# An antibody Fv against a Clonostachys cupin domain

A proline on a target loop sat at the centre of this site, touched by both antibody chains. The target was an (S)-ureidoglycine aminohydrolase cupin domain-containing protein from Clonostachys. Nothing was measured: every structure and outcome here was computed.

Target sequence: MPIEYKQGGFANQSAELPQVAPNVRAFMKDSLSSRSKVPLTAGYFRLEKDKKQSIVYEFDEVKCFIEGECTISDEVGTKVTVHAGDIVLFNNGTTATFQCESDSSALAFYCVQRSRM

Starting Fv: VH: DVQLQESGPSLVKPSQTLSLTCSVTGDSKTLGSLSWIRKFPGNRLEYMGYVLLFGTPKYNPSLKSRISITRDTSKNQYYLDLNSVTTEDTATYYCANISGQYWGQGTLVTVSA VL: DIVLTQSPATLSVTPGNSVSLSCRASQSVSDFLHWYQQKSHESPRLLIKFATTRLSGIPSRFSGSGSGTDFTLSINSVETEDFGMYFCQQTSTFPYTFGGGTKLEIK

Computed backbone of the complex, before any changes:
Amino acid sequence: MPIEYKQGGFANQSAELPQVAPNVRAFMKDSLSSRSKVPLTAGYFRLEKDKKQSIVYEFDEVKCFIEGECTISDEVGTKVTVHAGDIVLFNNGTTATFQCESDSSALAFYCVQRSRM
Amino acid sequence: DVQLQESGPSLVKPSQTLSLTCSVTGDSKTLGSLSWIRKFPGNRLEYMGYVLLFGTPKYNPSLKSRISITRDTSKNQYYLDLNSVTTEDTATYYCANISGQYWGQGTLVTVSA
Amino acid sequence: DIVLTQSPATLSVTPGNSVSLSCRASQSVSDFLHWYQQKSHESPRLLIKFATTRLSGIPSRFSGSGSGTDFTLSINSVETEDFGMYFCQQTSTFPYTFGGGTKLEIK
Repeated sequence: MPIEYKQGGFANQSAELPQVAPNVRAFMKDSLSSRSKVPLTAGYFRLEKDKKQSIVYEFDEVKCFIEGECTISDEVGTKVTVHAGDIVLFNNGTTATFQCESDSSALAFYCVQRSRM
Repeated sequence: DVQLQESGPSLVKPSQTLSLTCSVTGDSKTLGSLSWIRKFPGNRLEYMGYVLLFGTPKYNPSLKSRISITRDTSKNQYYLDLNSVTTEDTATYYCANISGQYWGQGTLVTVSA
Repeated sequence: DIVLTQSPATLSVTPGNSVSLSCRASQSVSDFLHWYQQKSHESPRLLIKFATTRLSGIPSRFSGSGSGTDFTLSINSVETEDFGMYFCQQTSTFPYTFGGGTKLEIK
């Protein structure tokens, strides 16, 4: 398959990401997905201040943070504060808890090993 | 932009199942998740439940045994089934995205013998 | 269930004057409180999300304030198109609930 291109990146999408659920201030949208049996899916994720969100990862996922700050902890007690440019790998089976402490939202690009939603 | 439209019968007899469809047009790939809300005579609104793209649907406990919310992503449609209706289920039924930014026009369903 | 109590039930106002609508929750909903307008024969229209955030396209005369249990929708210099029903909704705790509404009508 040749290259596939999505113009605009996070600049065109970060403000218009759909909310993941009514009781969380977290927003995400898949942008591109490969067509292989074990696809890669890329997209953008935004987390706003004031809400912890826990995610059980059923797939391997990488996030690269673009803007803001986010505290991430896992089920074994690891805790990191990530900033722009930082990369986090979420192994399949991880329970990760996110909380944005800044006055601005935290924004990340992600790539995950699953079909596009 | 996203457009939502409810469709289904306007009259249902007691004890039957009320079945409604929410059709999504426009940039439907960004919706993914949808809720059903109804408005009774007298301006009382009730949040019936919602379905997330990959999550388990959530139903108002007042409707738990009677309600089903499902989706067909190939048709960009969402469905509401409400079993064993009574005249108390007479209401205007809306579908809306979960943030509440996009709503259908609403459809009045009357439950009458 | 979290009960949202809106007051007053009816509010009569002369266009040009300002009003405040109250919504009180039976327990804290943090900032997960949203305001809708609904005119006759129309669907609800989201005005304010998360207590204070005005949606794009909503006139600046609408503003929201409060957190926890006490919330206010303010309309500065009411216009004739503003008459109708106003509902608050909480999405902190499922089942999500709506208030009973405030009817804004011409005096």

H: and L: mark heavy- and light-chain residues, numbered sequentially rather than by an antibody scheme; target residues have no prefix. Each round altered the template, the best design so far.

## 1. Heavy 29 and 31

H:p.Lys29Glu and H:p.Leu31Ile replaced CDR-H1 residues without steady target contacts. The resulting Fv was predicted to bind more tightly and became the template. H:Glu29 packed against target Lys29 and formed a salt bridge with Arg116, while H:Phe54 gained Met28. H:Ile31 stayed clear, so placing an acid beside basic residues was the likelier cause.

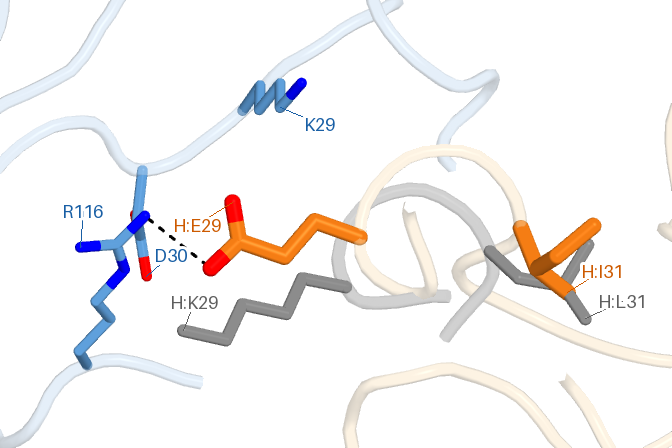
H:p.Lys29Glu and H:p.Leu31Ile near target Lys29, Asp30 and Arg116, with old side chains gray, new ones orange and the target blue. Each close-up shows one of several predicted models, with close polar atoms joined by dashes; the text goes by what most predictions agree on, which may be fewer bonds.

## 2. Heavy 53, light 31 and 92

H:p.Leu53Gln, L:p.Asp31His and L:p.Ser92Asn replaced residues that respectively packed against Met117, paired with Arg25 and grazed Asn23. The variant was predicted to bind far worse. No reliable pose emerged; losing both a hydrophobic contact and a salt bridge may have been responsible.

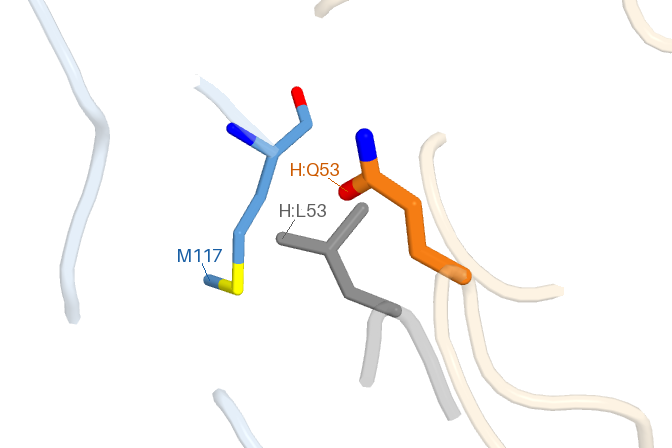
H:p.Leu53Gln beside Met117.

## 3. Heavy 54 and 99, light 92

H:p.Phe54Leu altered a contact with Met28 and Met117, while H:p.Ser99Arg and L:p.Ser92Leu enlarged serines brushing Gln19 and Asn23. This was a much weaker predicted binder than the template. It could not be placed confidently, perhaps because the larger side chains crowded the loop.

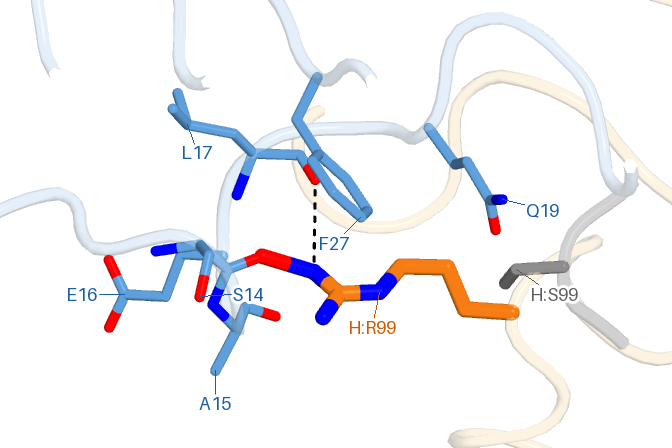
H:p.Ser99Arg near Glu16, Leu17 and Gln19.

## 4. Heavy 98, light 31

H:p.Ile98Ser shrank a residue lying against Ala21 and Pro22, and L:p.Asp31Glu lengthened Arg25's partner. The modelled complex was far less stable. H:Ser98 kept Pro22 and hydrogen-bonded to the Gln19 backbone, but lost Ala21. L:Glu31 lost the salt bridge and lay near the like-charged Asp50, suggesting that reach mattered alongside charge.

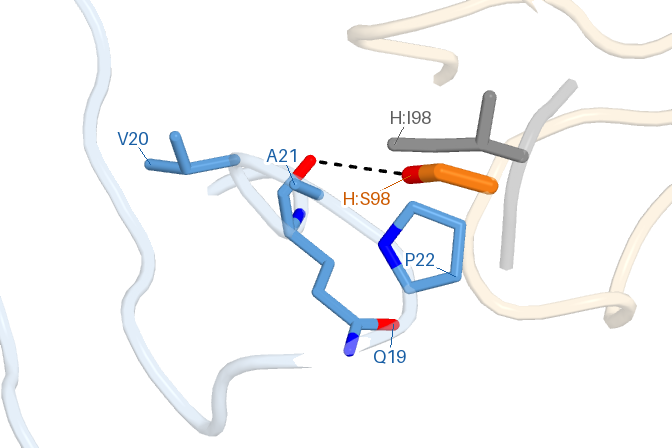
H:p.Ile98Ser beside Gln19, Ala21 and Pro22.

## 5. Heavy 29 and 53, light 32

H:p.Glu29Lys reversed the charge facing Arg116, H:p.Leu53Pro changed a Met117 contact, and L:p.Phe32Ala removed a ring covering Asn23, Val24, Arg25 and Asp50. The result was a far looser predicted binder. Its position was uncertain; repulsion, a constrained backbone and lost packing could each have contributed.

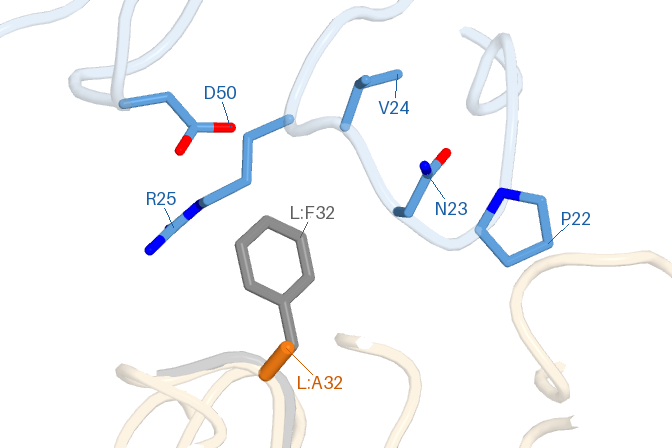
L:p.Phe32Ala laid onto the template's pose, near Asn23, Arg25 and Asp50.

## 6. Heavy 99, light 96

H:p.Ser99Tyr and L:p.Tyr96Trp enlarged residues that grazed Gln19 and packed against Pro22, respectively. The variant was expected to bind much worse. No dependable complex was found, possibly because the rings lacked room.

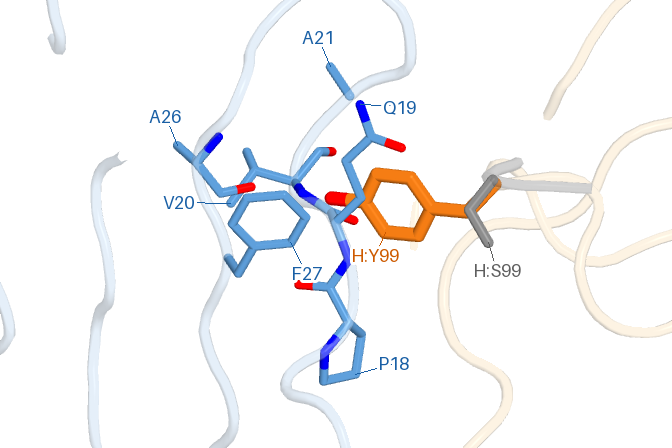
H:p.Ser99Tyr laid onto the template's pose, near Gln19, Val20 and Phe27.

## 7. Heavy 50, light 50

H:p.Tyr50Ile replaced a ring against Pro22, and L:p.Phe50Leu another against Arg25 and Phe27. Together they gave a far weaker predicted binder. The pose was unresolved. Flat aromatic faces suit proline and arginine, and branched side chains may have been poor substitutes.

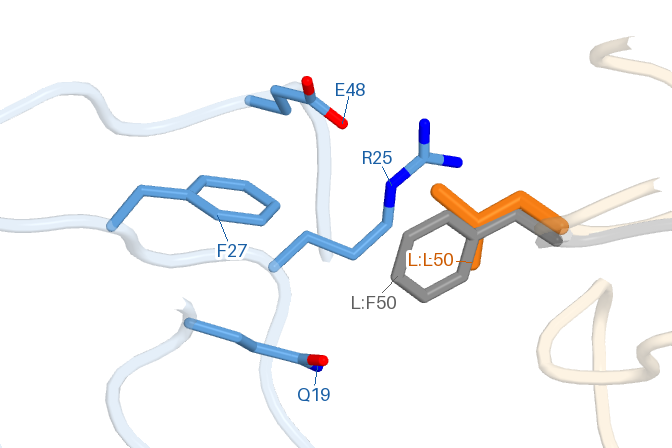
L:p.Phe50Leu laid onto the template's pose, near Arg25 and Phe27.

## 8. Heavy 53 and 57, light 32

H:p.Leu53Met changed the Met117 contact, H:p.Pro57Ile a residue without steady contacts, and L:p.Phe32Tyr the ring over Asn23, Val24, Arg25 and Asp50. Following these swaps, the modelled complex was more stable, and it became the template.

H:Met53 kept Met117 and reached Pro18, Val20 and Met28. L:Tyr32 hydrogen-bonded to Asp50, Lys51 and the Asn23 backbone. H:Ile57 stayed clear, while H:Ile98 gained Gln19. The flexible methionine and the added hydroxyl probably both helped.

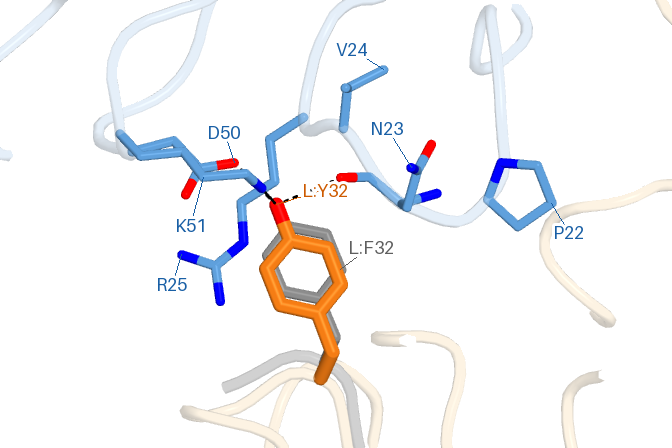
L:p.Phe32Tyr among Asn23, Asp50 and Lys51.

## 9. Heavy 33 and 54

H:p.Ser33Gly removed a side chain brushing Gln19 and Val20, and H:p.Phe54Asn replaced the ring against Met28 and Met117. The variant was predicted to bind better and was carried forward. H:Gly33 had no steady contact, and H:Asn54 only grazed Met117. L:Tyr32 gained packing against Arg25, while H:Ile98 lost Gln19. These contacts did not readily explain the improvement.

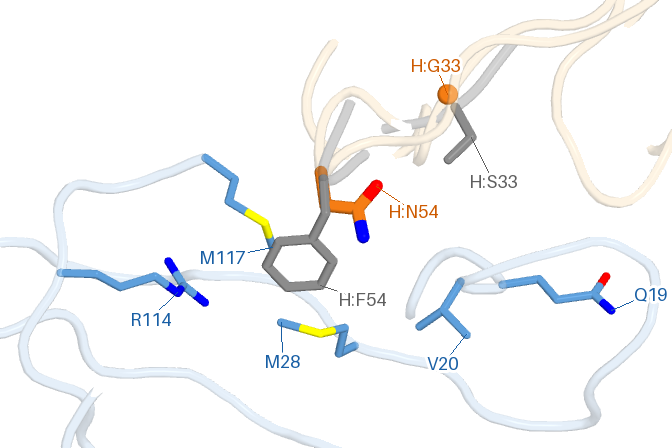
H:p.Phe54Asn and H:p.Ser33Gly near Gln19, Val20, Met28 and Met117.

## 10. Heavy 53 and 54, light 32

H:p.Met53Pro replaced the residue spanning Pro18, Val20, Met28 and Met117, H:p.Asn54Phe restored a ring beside Met117, and L:p.Tyr32Ala removed the link to Asn23–Arg25, Asp50 and Lys51. This was a much weaker predicted binder. No convincing pose remained, plausibly because each chain had lost an anchor.

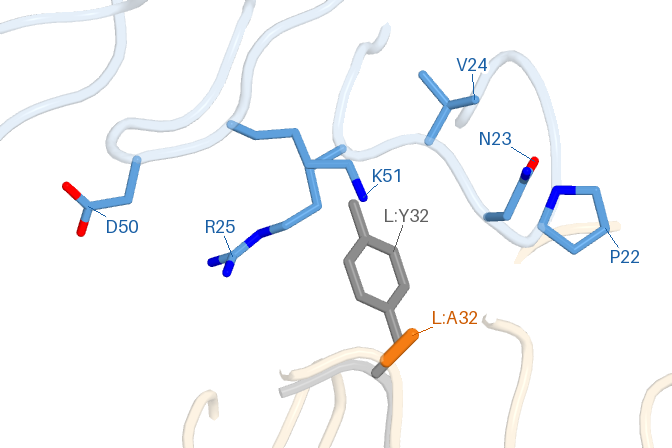
L:p.Tyr32Ala near Asn23, Arg25, Asp50 and Lys51.

## 11. Light 32 and 91

L:p.Tyr32Ala removed the same tyrosine, and L:p.Thr91Ser trimmed a residue that packed against Pro22 and hydrogen-bonded to its backbone. The computed complex was far less stable. L:Ser91 kept both interactions, but L:Ala32 held none, making it the likelier cause. H:Met53 also lost Pro18, Val20 and Met28. A new L:Lys49–Glu48 salt bridge and L:Thr53–Arg25 hydrogen bond did not compensate.

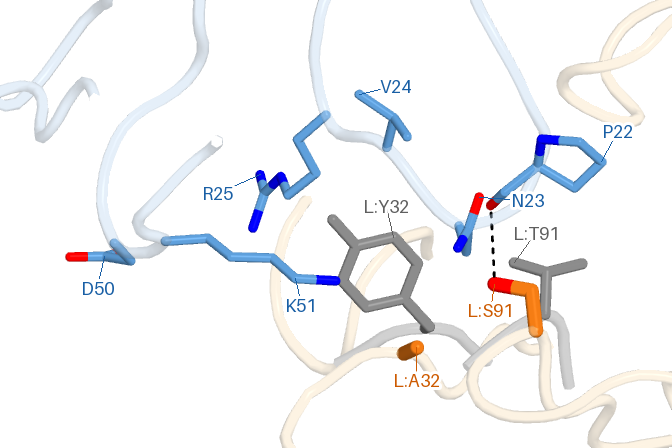
L:p.Tyr32Ala and L:p.Thr91Ser near Pro22, Asn23 and Asp50.

## 12. Heavy 99, light 96

H:p.Ser99Ala and L:p.Tyr96Leu changed residues resting on Gln19 and Pro22, respectively. The resulting Fv was predicted to bind about as tightly as the template, which was retained. H:Ala99 skimmed Gln19 and L:Leu96 still packed against Pro22, suggesting that neither hydroxyl was essential.

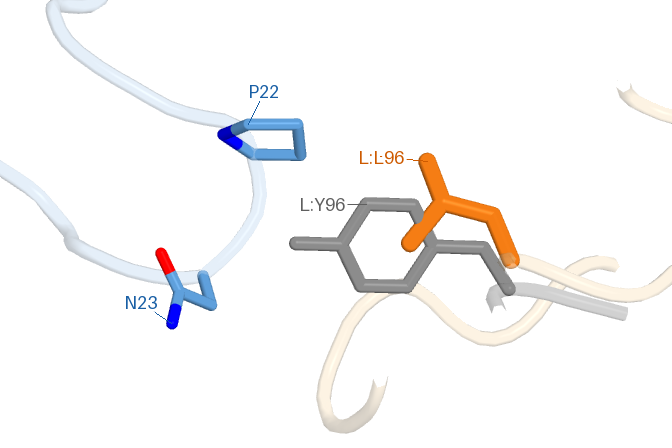
L:p.Tyr96Leu beside Pro22 and Asn23.

## 13. Heavy 52, light 32

H:p.Leu52Gln made an Ala21 contact polar, and L:p.Tyr32Ile replaced the ring linking Asn23–Arg25 with Asp50 and Lys51. The variant was expected to bind far worse. H:Gln52 hydrogen-bonded to the Val20 backbone and H:Ile98 regained Gln19, but H:Met53 lost Pro18 and Val20. L:Ile32 merely brushed Asn23, so hydrophobicity alone seemed insufficient there.

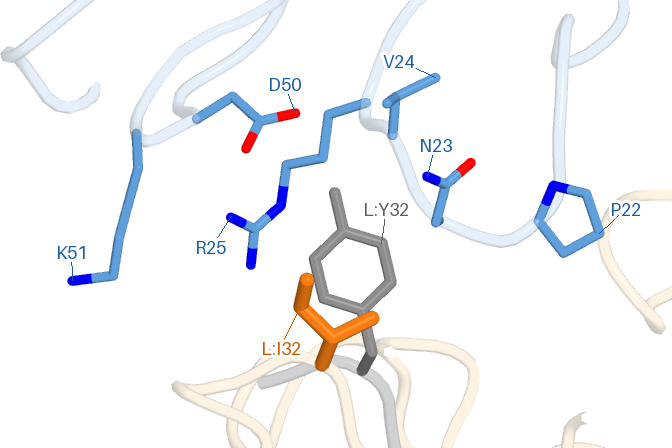
L:p.Tyr32Ile near Asn23, Arg25, Asp50 and Lys51.

## 14. Heavy 102, light 32

H:p.Tyr102Ala removed a glancing contact with Glu16, and L:p.Tyr32Phe removed the hydroxyl facing Asp50 and Lys51. This was a weaker predicted binder. H:Ala102 had no steady contact, and L:Phe32 packed against Asn23–Arg25 without hydrogen bonds. L:Phe50 gained Phe27, while H:Met53 lost Pro18, Val20 and Met28. Keeping the ring probably made this loss milder than those with alanine or isoleucine at L:32.

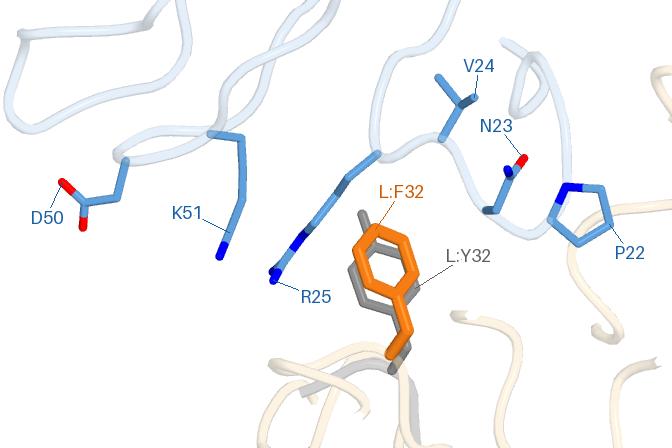
L:p.Tyr32Phe near Asn23, Arg25, Asp50 and Lys51.

## 15. Heavy 52, light 91

H:p.Leu52Trp enlarged the residue on Ala21, and L:p.Thr91Arg the one hydrogen-bonded to the Pro22 backbone. The modelled complex was much less stable. H:Trp52 shifted to Gln19 and Val20, and L:Arg91 touched Pro22 without the hydrogen bond. H:Ile98 gained Gln19, but H:Met53 lost Pro18, Val20 and Met28. The added bulk may have displaced the loop.

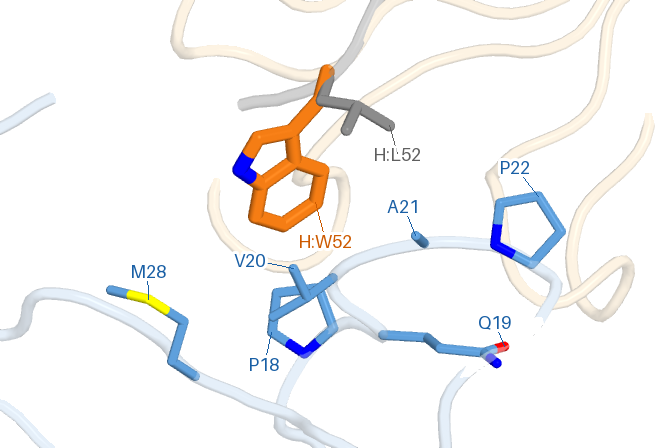
H:p.Leu52Trp beside Gln19, Val20 and Ala21.

## 16. Heavy 50 and 98, light 96

H:p.Tyr50Arg, H:p.Ile98Leu and L:p.Tyr96Ile all changed residues around Pro22, with H:Ile98 also touching Ala21. The result was a far looser predicted binder. It had no trustworthy pose, perhaps because the proline's pocket was reshaped and given a charge.

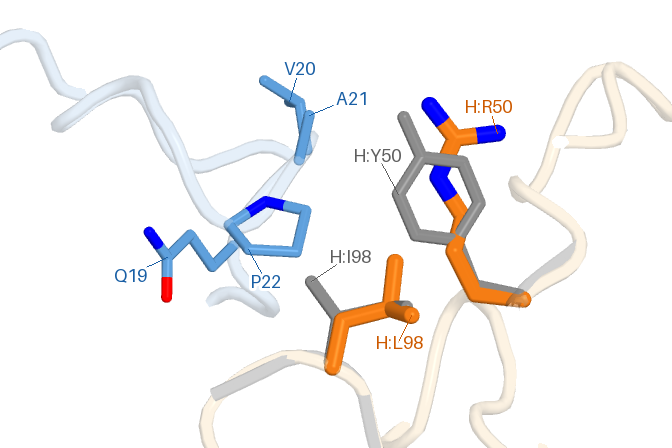
H:p.Ile98Leu and H:p.Tyr50Arg laid onto the template's pose, near Ala21 and Pro22.

## What the predictions favor

The round 9 design was best overall, with a confident interface and far better predicted binding than the start. It carried H:p.Lys29Glu, H:p.Leu31Ile, H:p.Ser33Gly, H:p.Leu53Met, H:p.Phe54Asn, H:p.Pro57Ile and L:p.Phe32Tyr.

Final Fv: VH: DVQLQESGPSLVKPSQTLSLTCSVTGDSETIGGLSWIRKFPGNRLEYMGYVLMNGTIKYNPSLKSRISITRDTSKNQYYLDLNSVTTEDTATYYCANISGQYWGQGTLVTVSA VL: DIVLTQSPATLSVTPGNSVSLSCRASQSVSDYLHWYQQKSHESPRLLIKFATTRLSGIPSRFSGSGSGTDFTLSINSVETEDFGMYFCQQTSTFPYTFGGGTKLEIK

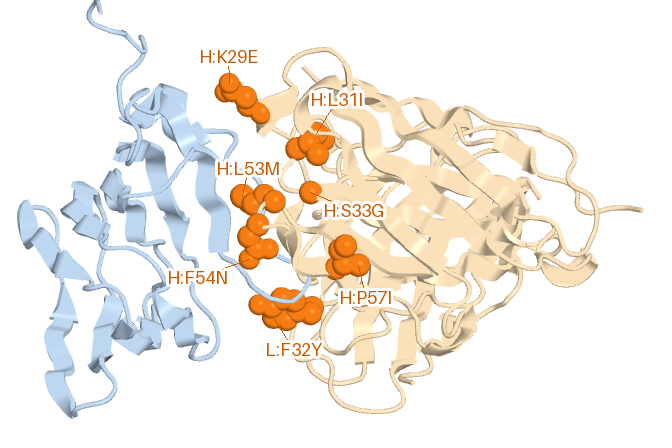
The final complex, with the target pale blue, the binder pale orange and changed side chains as orange spheres.

No swap was tested alone, so individual preferences remained inferences. The predictions favored enclosing Ala21 and Pro22 with H:Tyr50, H:Leu52, H:Ile98 and tyrosine or leucine at L:96, plus a small hydroxyl side chain at L:91 for the backbone. Tyrosine at L:32 supplied packing and hydrogen bonds across Asn23–Arg25, Asp50 and Lys51, while L:Asp31 and L:Phe50 held Arg25. Methionine at H:53 covered the hydrophobic patch around Met28 and Met117, and glutamate at H:29 paired with Lys6 and Arg116.

The models argued against losing the ring at L:32 or either position 50, replacing L:Asp31, putting proline or glutamine at H:53, and adding bulk at H:52, H:99 or L:91.